Biochemist: The target is a DUF5348 domain-containing protein from Sphingomonadales: MARVEIFRGKDDLEPFLTSEFGFLPRIGEYLAIEADGYFHHYNVVEIWHRRDEGGGDFIPCIRVELDD

The starting design is a 92-residue minibinder: HNRPISKKELRRVVELFFRVAKEVVDEPEKLSNIAVIREDYERGGHWLFIELDGEELAVFLTTDEMFLIVERGDDSALRRKMVAAYRRVLAQ

Backbone model:
Amino acid sequence: MARVEIFRGKDDLEPFLTSEFGFLPRIGEYLAIEADGYFHHYNVVEIWHRRDEGGGDFIPCIRVELDD
Amino acid sequence: HNRPISKKELRRVVELFFRVAKEVVDEPEKLSNIAVIREDYERGGHWLFIELDGEELAVFLTTDEMFLIVERGDDSALRRKMVAAYRRVLAQ
């Protein structure tokens, strides 16, 4: 399991969501996010890694865009 | 069927996937609200993944199975595969 930071806006400094995944989503893969019975459908458009401020591990990050 | 599933049809299948997961799992509040969908061109369908309390539930639906859902409302393959995925998680 890996904690992945999910960004939606091109210039956002903070993730809008953080989630654990059994595998890292790839560019072109599709995410569906459910909230209170409503669904938002996203495509993965960017992947990078950032260094954790504590100096240990790289944190996987993805950027998504609405699929529509 | 001899055509690919459309985006709109796939969305309907994914939304049903969430609902079936919530019905099958004993503690649905522990299900993630995020699913990952991956097309598998070699097998002719899509993988659907959702986490349950740090464990992964994985279901593969063929394109034909997805058309049974969208055209006939027949979710029997999805339910059977979800039950099987849940049993594997419980056996760990």

How does it sit?

Structural biologist: All structures and outcomes here come from computation, not measurement. The binder's first strand pairs with a target strand, with backbone hydrogen bonds from binder Asn33, Ala35 and Ile37 to target Glu34, Ala32 and Tyr30. The binder's sheet covers target Phe21 and Phe23, while its first helix lies against target Tyr30, Phe39 and His41.

Biochemist: What do Phe18Tyr and Glu56Met do in the binder?

Structural biologist: They are predicted to leave binding about the same. On the helix, Tyr18 gains a hydrogen bond to target Glu34 but loses packing against target Ala32, and binder Lys22 loses its salt bridge to that glutamate. Met56 still rests on target Phe23. The starting design remains the current lead.

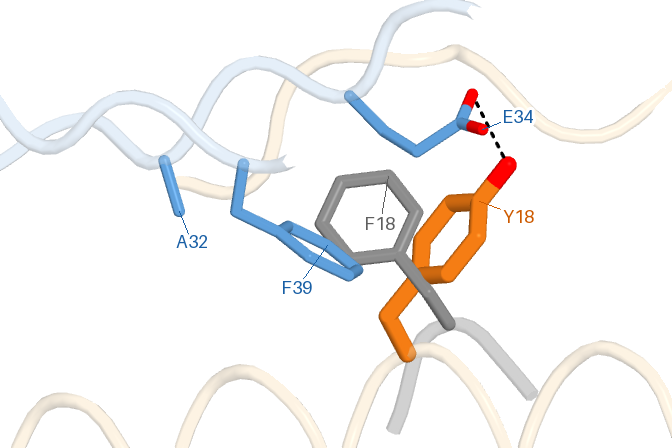
Phe18Tyr near target Ala32, Glu34 and Phe39, with the old side chain gray, the new one orange and target residues blue. These views use one predicted model apiece and draw its polar contacts as dashes; a bond that most other predictions lack is treated as absent in the text.

Biochemist: And Lys7Ser?

Structural biologist: It is about level by the score. Serine gives up the helix's salt bridge from this position to target Asp67, suggesting that this pairing contributes little.

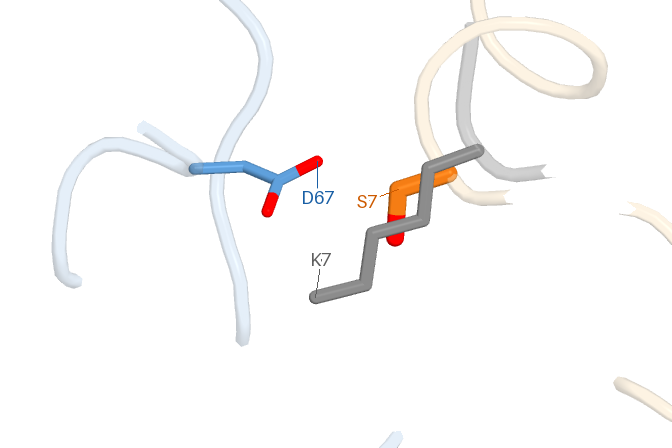
Lys7Ser beside target Asp67.

Biochemist: What about Asn33His with Phe49Leu?

Structural biologist: Expected affinity is essentially unchanged. His33, in a loop, keeps the backbone bonds to target Glu34 and adds another hydrogen bond to it. Leu49, on the second strand, still reaches target Phe23. Neither is kept.

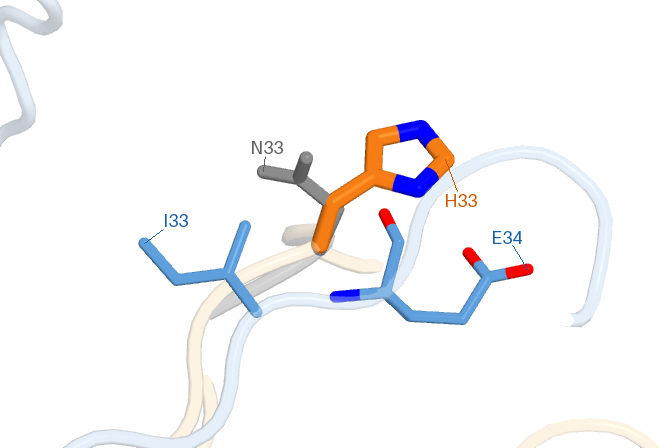
Asn33His beside target Ile33 and Glu34.

Biochemist: How do Glu51Tyr and Glu56Gln fare?

Structural biologist: They are predicted to improve binding, and this becomes the current lead. Glu51, on the second strand, sits close to target Glu20, another negative charge. Tyr51 removes that pairing and packs against target Met1, Phe21 and Gly22, while Gln56 only grazes target Phe23. Relief of repulsion is plausible, though neither substitution is tested alone.

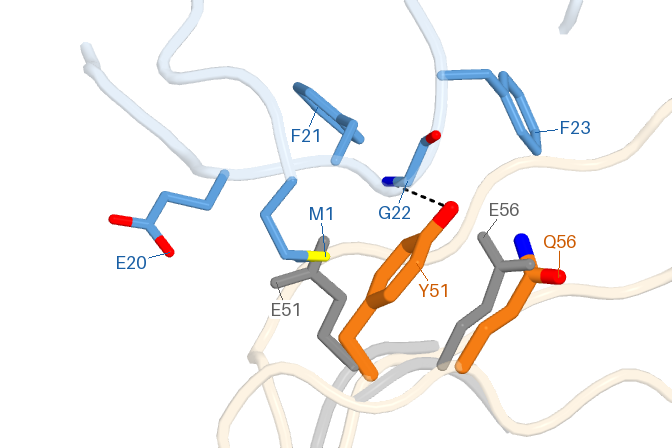
Glu51Tyr and Glu56Gln with target Met1 and Glu20 through Phe23.

Biochemist: What happens with Glu15Leu and Phe18Ile?

Structural biologist: The pair is far inferior by the score. Both helix positions still touch target Phe39, but Leu15 loses the packing and hydrogen bond with target His41, and Ile18 loses target Ala32 and Glu34. These aliphatic side chains seem to cover the surface less completely.

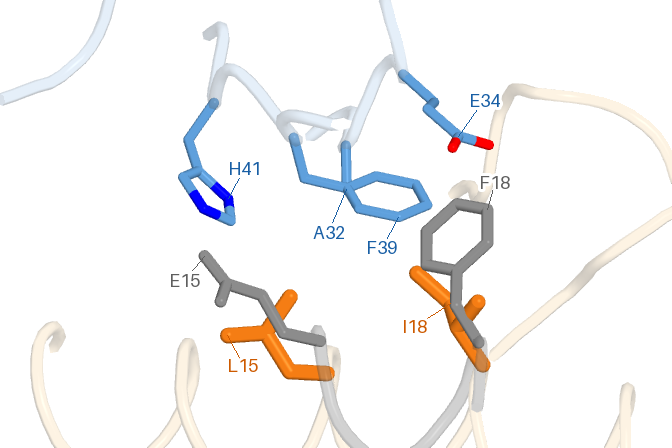
Glu15Leu and Phe18Ile with target Ala32, Glu34, Phe39 and His41.

Biochemist: And Lys22Arg?

Structural biologist: Predicted binding holds steady, so Lys22 stays. Arginine preserves the salt bridge to target Glu34 and adds packing there, and binder Arg11 gains a bridge to target Asp68, without evident benefit.

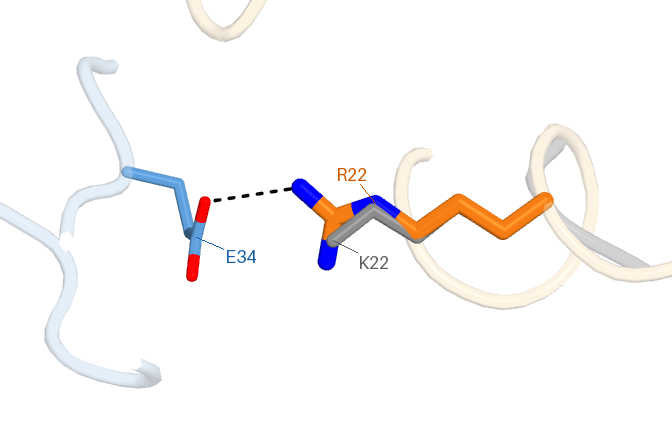
Lys22Arg beside target Glu34.

Biochemist: What of Arg11Pro with Arg38Glu?

Structural biologist: They are expected to reduce affinity sharply. Pro11 loses the salt bridge to target Asp67 and, lacking a backbone amide hydrogen, may disturb the helix. On the first strand, Glu38 now pairs with target Arg26, but faces the like charge of target Glu29 and leaves target Phe23. Either substitution could be responsible.

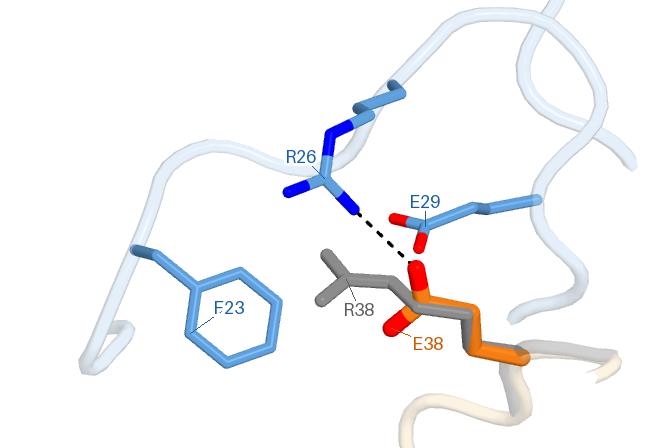
Arg38Glu among target Phe23, Arg26 and Glu29.

Biochemist: What does Glu55Lys do?

Structural biologist: It roughly ties with the current lead by the score. Neither side chain at this third-strand position makes lasting contact with the target, which may explain why reversing the charge matters so little.

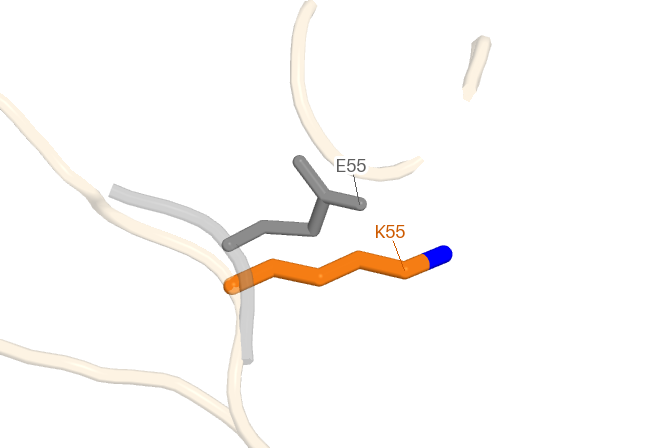
Glu55Lys, with no target residue close enough to draw.

Biochemist: And Leu10Glu with Arg11Glu?

Structural biologist: This trial is predicted to impair binding. Glu10 loses leucine's packing against target Tyr30, and Glu11 puts a negative charge beside target Asp67, where arginine forms a salt bridge. Lost packing and repulsion may both contribute.

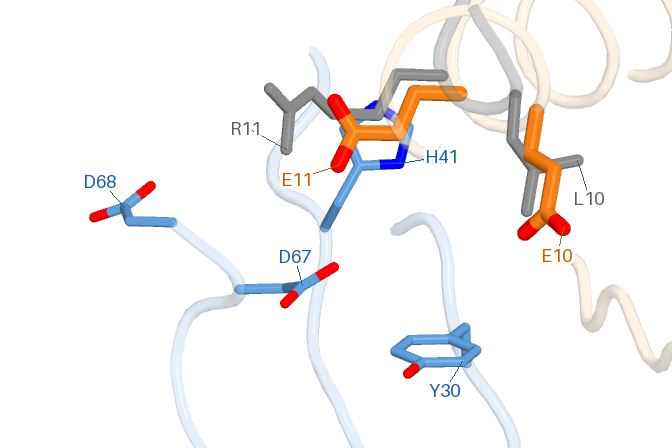
Leu10Glu and Arg11Glu with target Tyr30, His41, Asp67 and Asp68.

Biochemist: How about Ile34Phe and Phe49Met?

Structural biologist: That design is inferior by the score. The bulkier Phe34 trades target Leu17 for target Ser19 and Leu31, while binder Met49 and Arg38 both lose hold of target Phe23. The sheet's hydrophobic fit is probably disturbed.

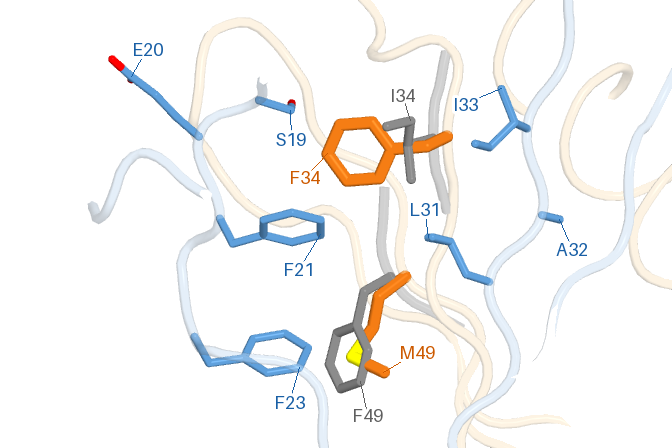
Ile34Phe and Phe49Met with target Ser19, Phe21, Phe23, Leu31 and Ile33.

Biochemist: What comes of Phe18Tyr with Arg19Lys?

Structural biologist: Together they are expected to reduce affinity. Tyr18 again bonds to target Glu34 as binder Lys22 loses its bridge, and binder position 19 has no stable contact before or after. The same exchange appears in the neutral first trial, so the contacts don't explain this decline.

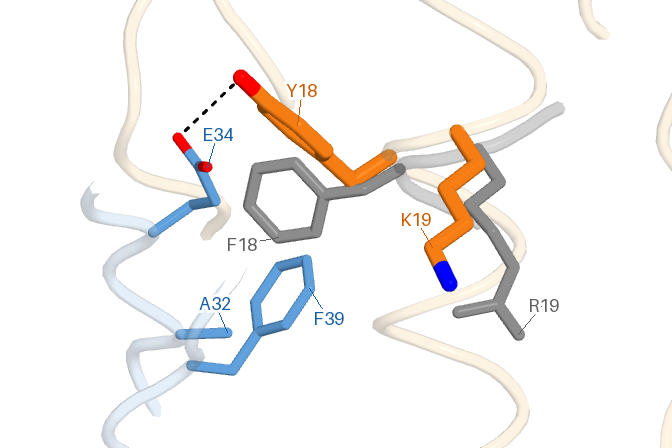
Phe18Tyr and Arg19Lys with target Ala32, Glu34 and Phe39.

Biochemist: And Lys7His with Tyr51Lys?

Structural biologist: The pair is superior by the score and joins Gln56 in the current lead. His7 exchanges the bridge to target Asp67 for packing and a hydrogen bond with target Tyr30. Lys51 leaves target Phe21 and Gly22 but forms a salt bridge with target Glu20, while binder Gln56 picks up the backbone of target Gly22. Either site could supply the gain.

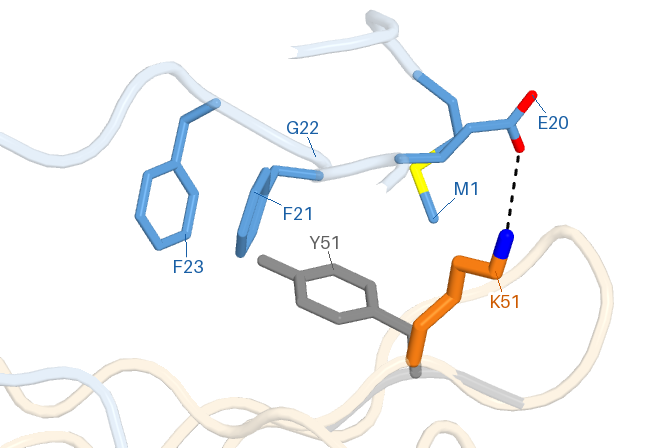
Tyr51Lys with target Met1 and Glu20 through Phe23.

Biochemist: What does Phe18Tyr do alone?

Structural biologist: Predicted binding is much the same, and Phe18 stays. The new hydrogen bond to target Glu34 may simply offset the lost packing on target Ala32 and the lost bridge from binder Lys22.

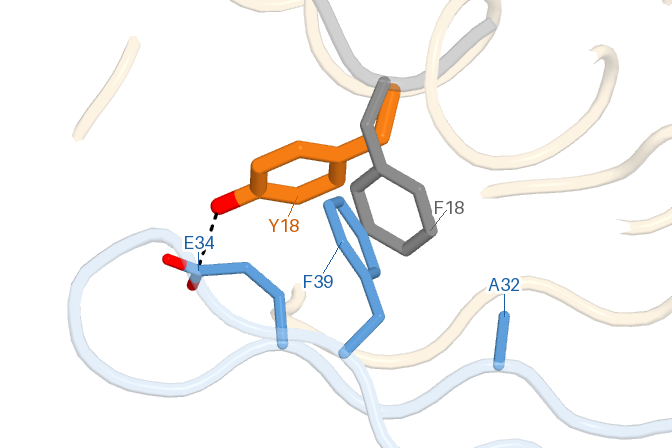
Phe18Tyr with target Ala32, Glu34 and Phe39.

Biochemist: And Glu15Leu with Phe49Ile?

Structural biologist: They are predicted to impair binding greatly. Leu15 again loses target His41, while Ile49 stays against target Phe23. Both Leu15 designs fall steeply, hinting that the histidine contact matters, although each carries a second substitution.

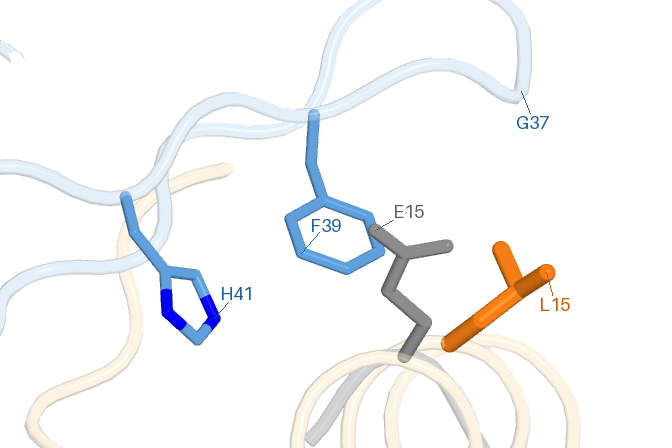
Glu15Leu with target Gly37, Phe39 and His41.

Biochemist: What about Glu15Asn and Asn33Glu?

Structural biologist: This combination is inferior by the score. Asn15 keeps a hydrogen bond to target His41 but lacks glutamate's charge and its packing on that ring. Glu33 retains the backbone pairing with target Glu34 while losing its other contacts there. A hydrogen bond from position 15 may not suffice, or the loop change may be costly.

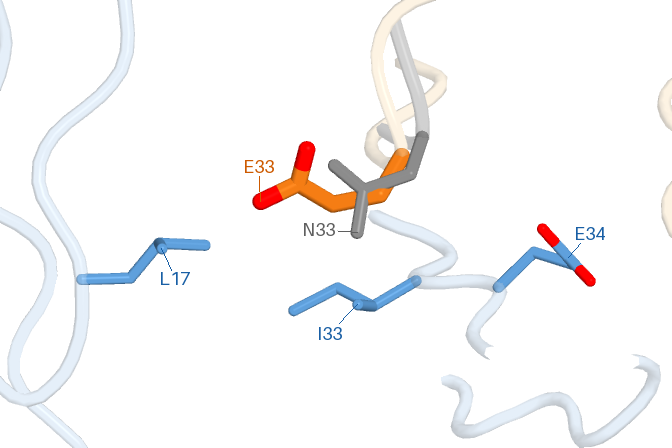
Asn33Glu with target Leu17, Ile33 and Glu34.

Biochemist: How do Arg11Pro and Gly54Arg fare?

Structural biologist: They are expected to reduce affinity greatly. Pro11 forfeits the bridge to target Asp67, and binder His7 loses target Tyr30, as might follow from a distorted helix. Binder loop position 54 only brushes target Met1 either way.

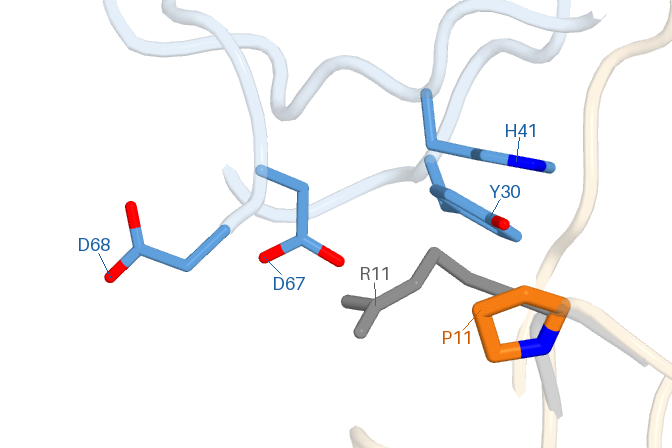
Arg11Pro with target Tyr30, His41, Asp67 and Asp68.

Biochemist: And Phe49Trp with Glu55Ile?

Structural biologist: The result is far inferior by the score. Trp49 still lies against target Phe23, and Ile55 loses only a marginal contact with target Met1. Tryptophan may be too bulky, but the contacts don't account for so large a drop.

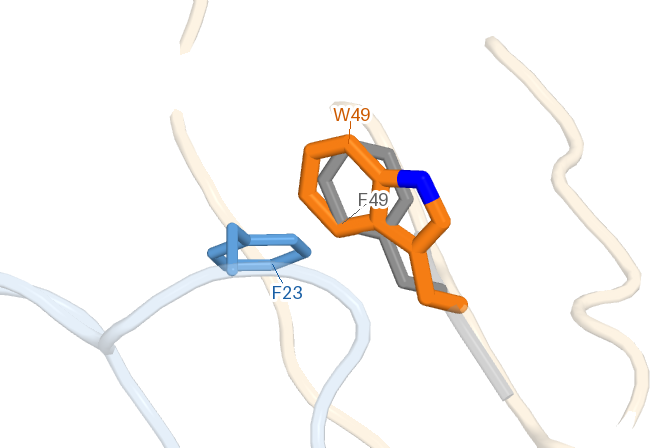
Phe49Trp beside target Phe23.

Biochemist: What happens with Glu15Asp and Phe49Leu?

Structural biologist: They are predicted to impair binding severely. Asp15 loses target His41 and scarcely reaches target Phe39, and binder Phe18 slips off target Ala32 and Glu34. Leu49 keeps target Phe23 and is tolerated in an earlier pairing, so aspartate's shorter reach is the likelier, though unproven, cause.

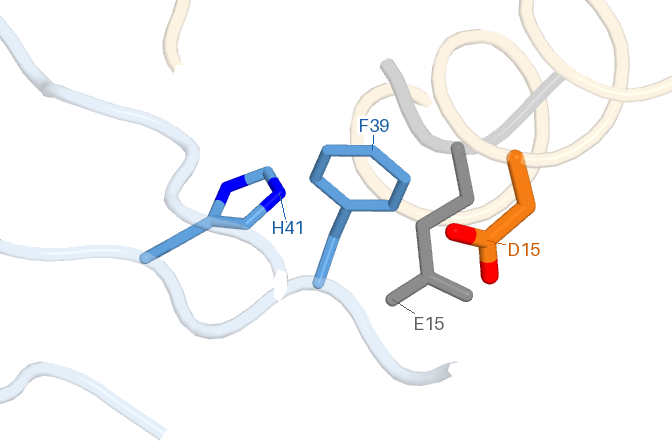
Glu15Asp with target Phe39 and His41.

Biochemist: And Lys51Met?

Structural biologist: It is expected to enhance affinity and becomes the current lead. Methionine gives up the salt bridge to target Glu20, keeps target Met1 and gains target Phe21. As the only substitution, it suggests that nonpolar packing is worth more here than the charge pair, which must compete with water.

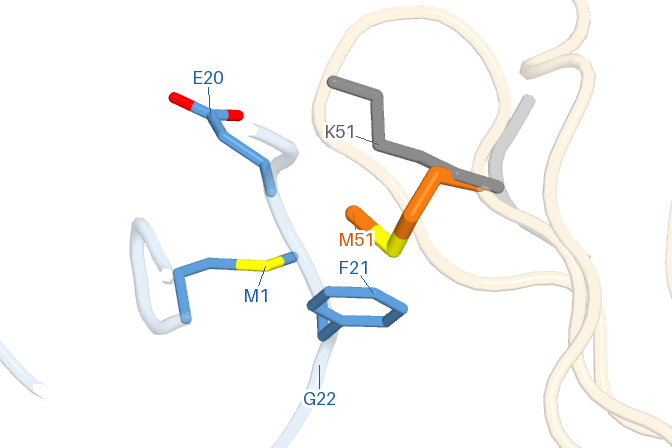
Lys51Met with target Met1, Glu20, Phe21 and Gly22.

Biochemist: Which design is best overall?

Structural biologist: That one, with Lys7His, Glu51Met and Glu56Gln relative to the start. It is far superior to the starting design by the score, and its interface is confidently predicted.

Its sequence is: HNRPISHKELRRVVELFFRVAKEVVDEPEKLSNIAVIREDYERGGHWLFIMLDGEQLAVFLTTDEMFLIVERGDDSALRRKMVAAYRRVLAQ

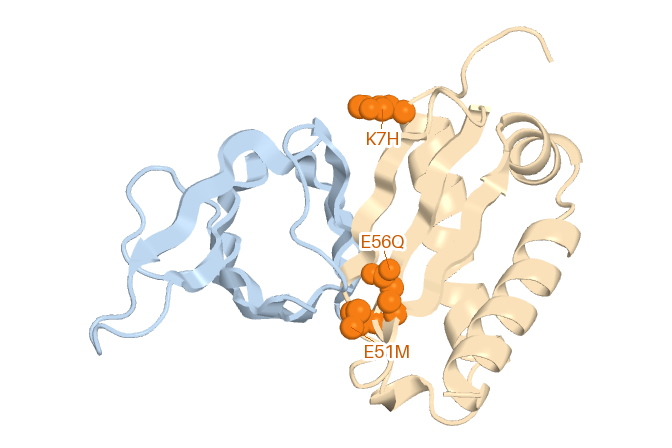
The final complex, with the target pale blue, the binder pale orange and side chains that differ from the start as orange spheres.

Biochemist: So what does this target want from a binder?

Structural biologist: The predictions favor a strand paired with the target's backbone from Tyr30 to Glu34, with binder Ile34, Val36 and Phe49 covering the patch around target Phe21 and Phe23, and binder Arg38 bridging to target Glu29. At binder position 51, they prefer flexible, nonpolar methionine against target Met1 and Phe21.

On the helix, they favor positive Arg11 facing target Asp67, long, acidic Glu15 reaching target His41, and an aromatic ring at position 18 against target Phe39. Binder His7 and Gln56 offer hydrogen bonds to target Tyr30 and Gly22, though their separate worth is unknown.

They disfavor proline at binder position 11, acids at 10 and 11, shorter or nonpolar residues at 15, and extra bulk at 34 or 49. All those cautions come from paired substitutions, so each remains an inference.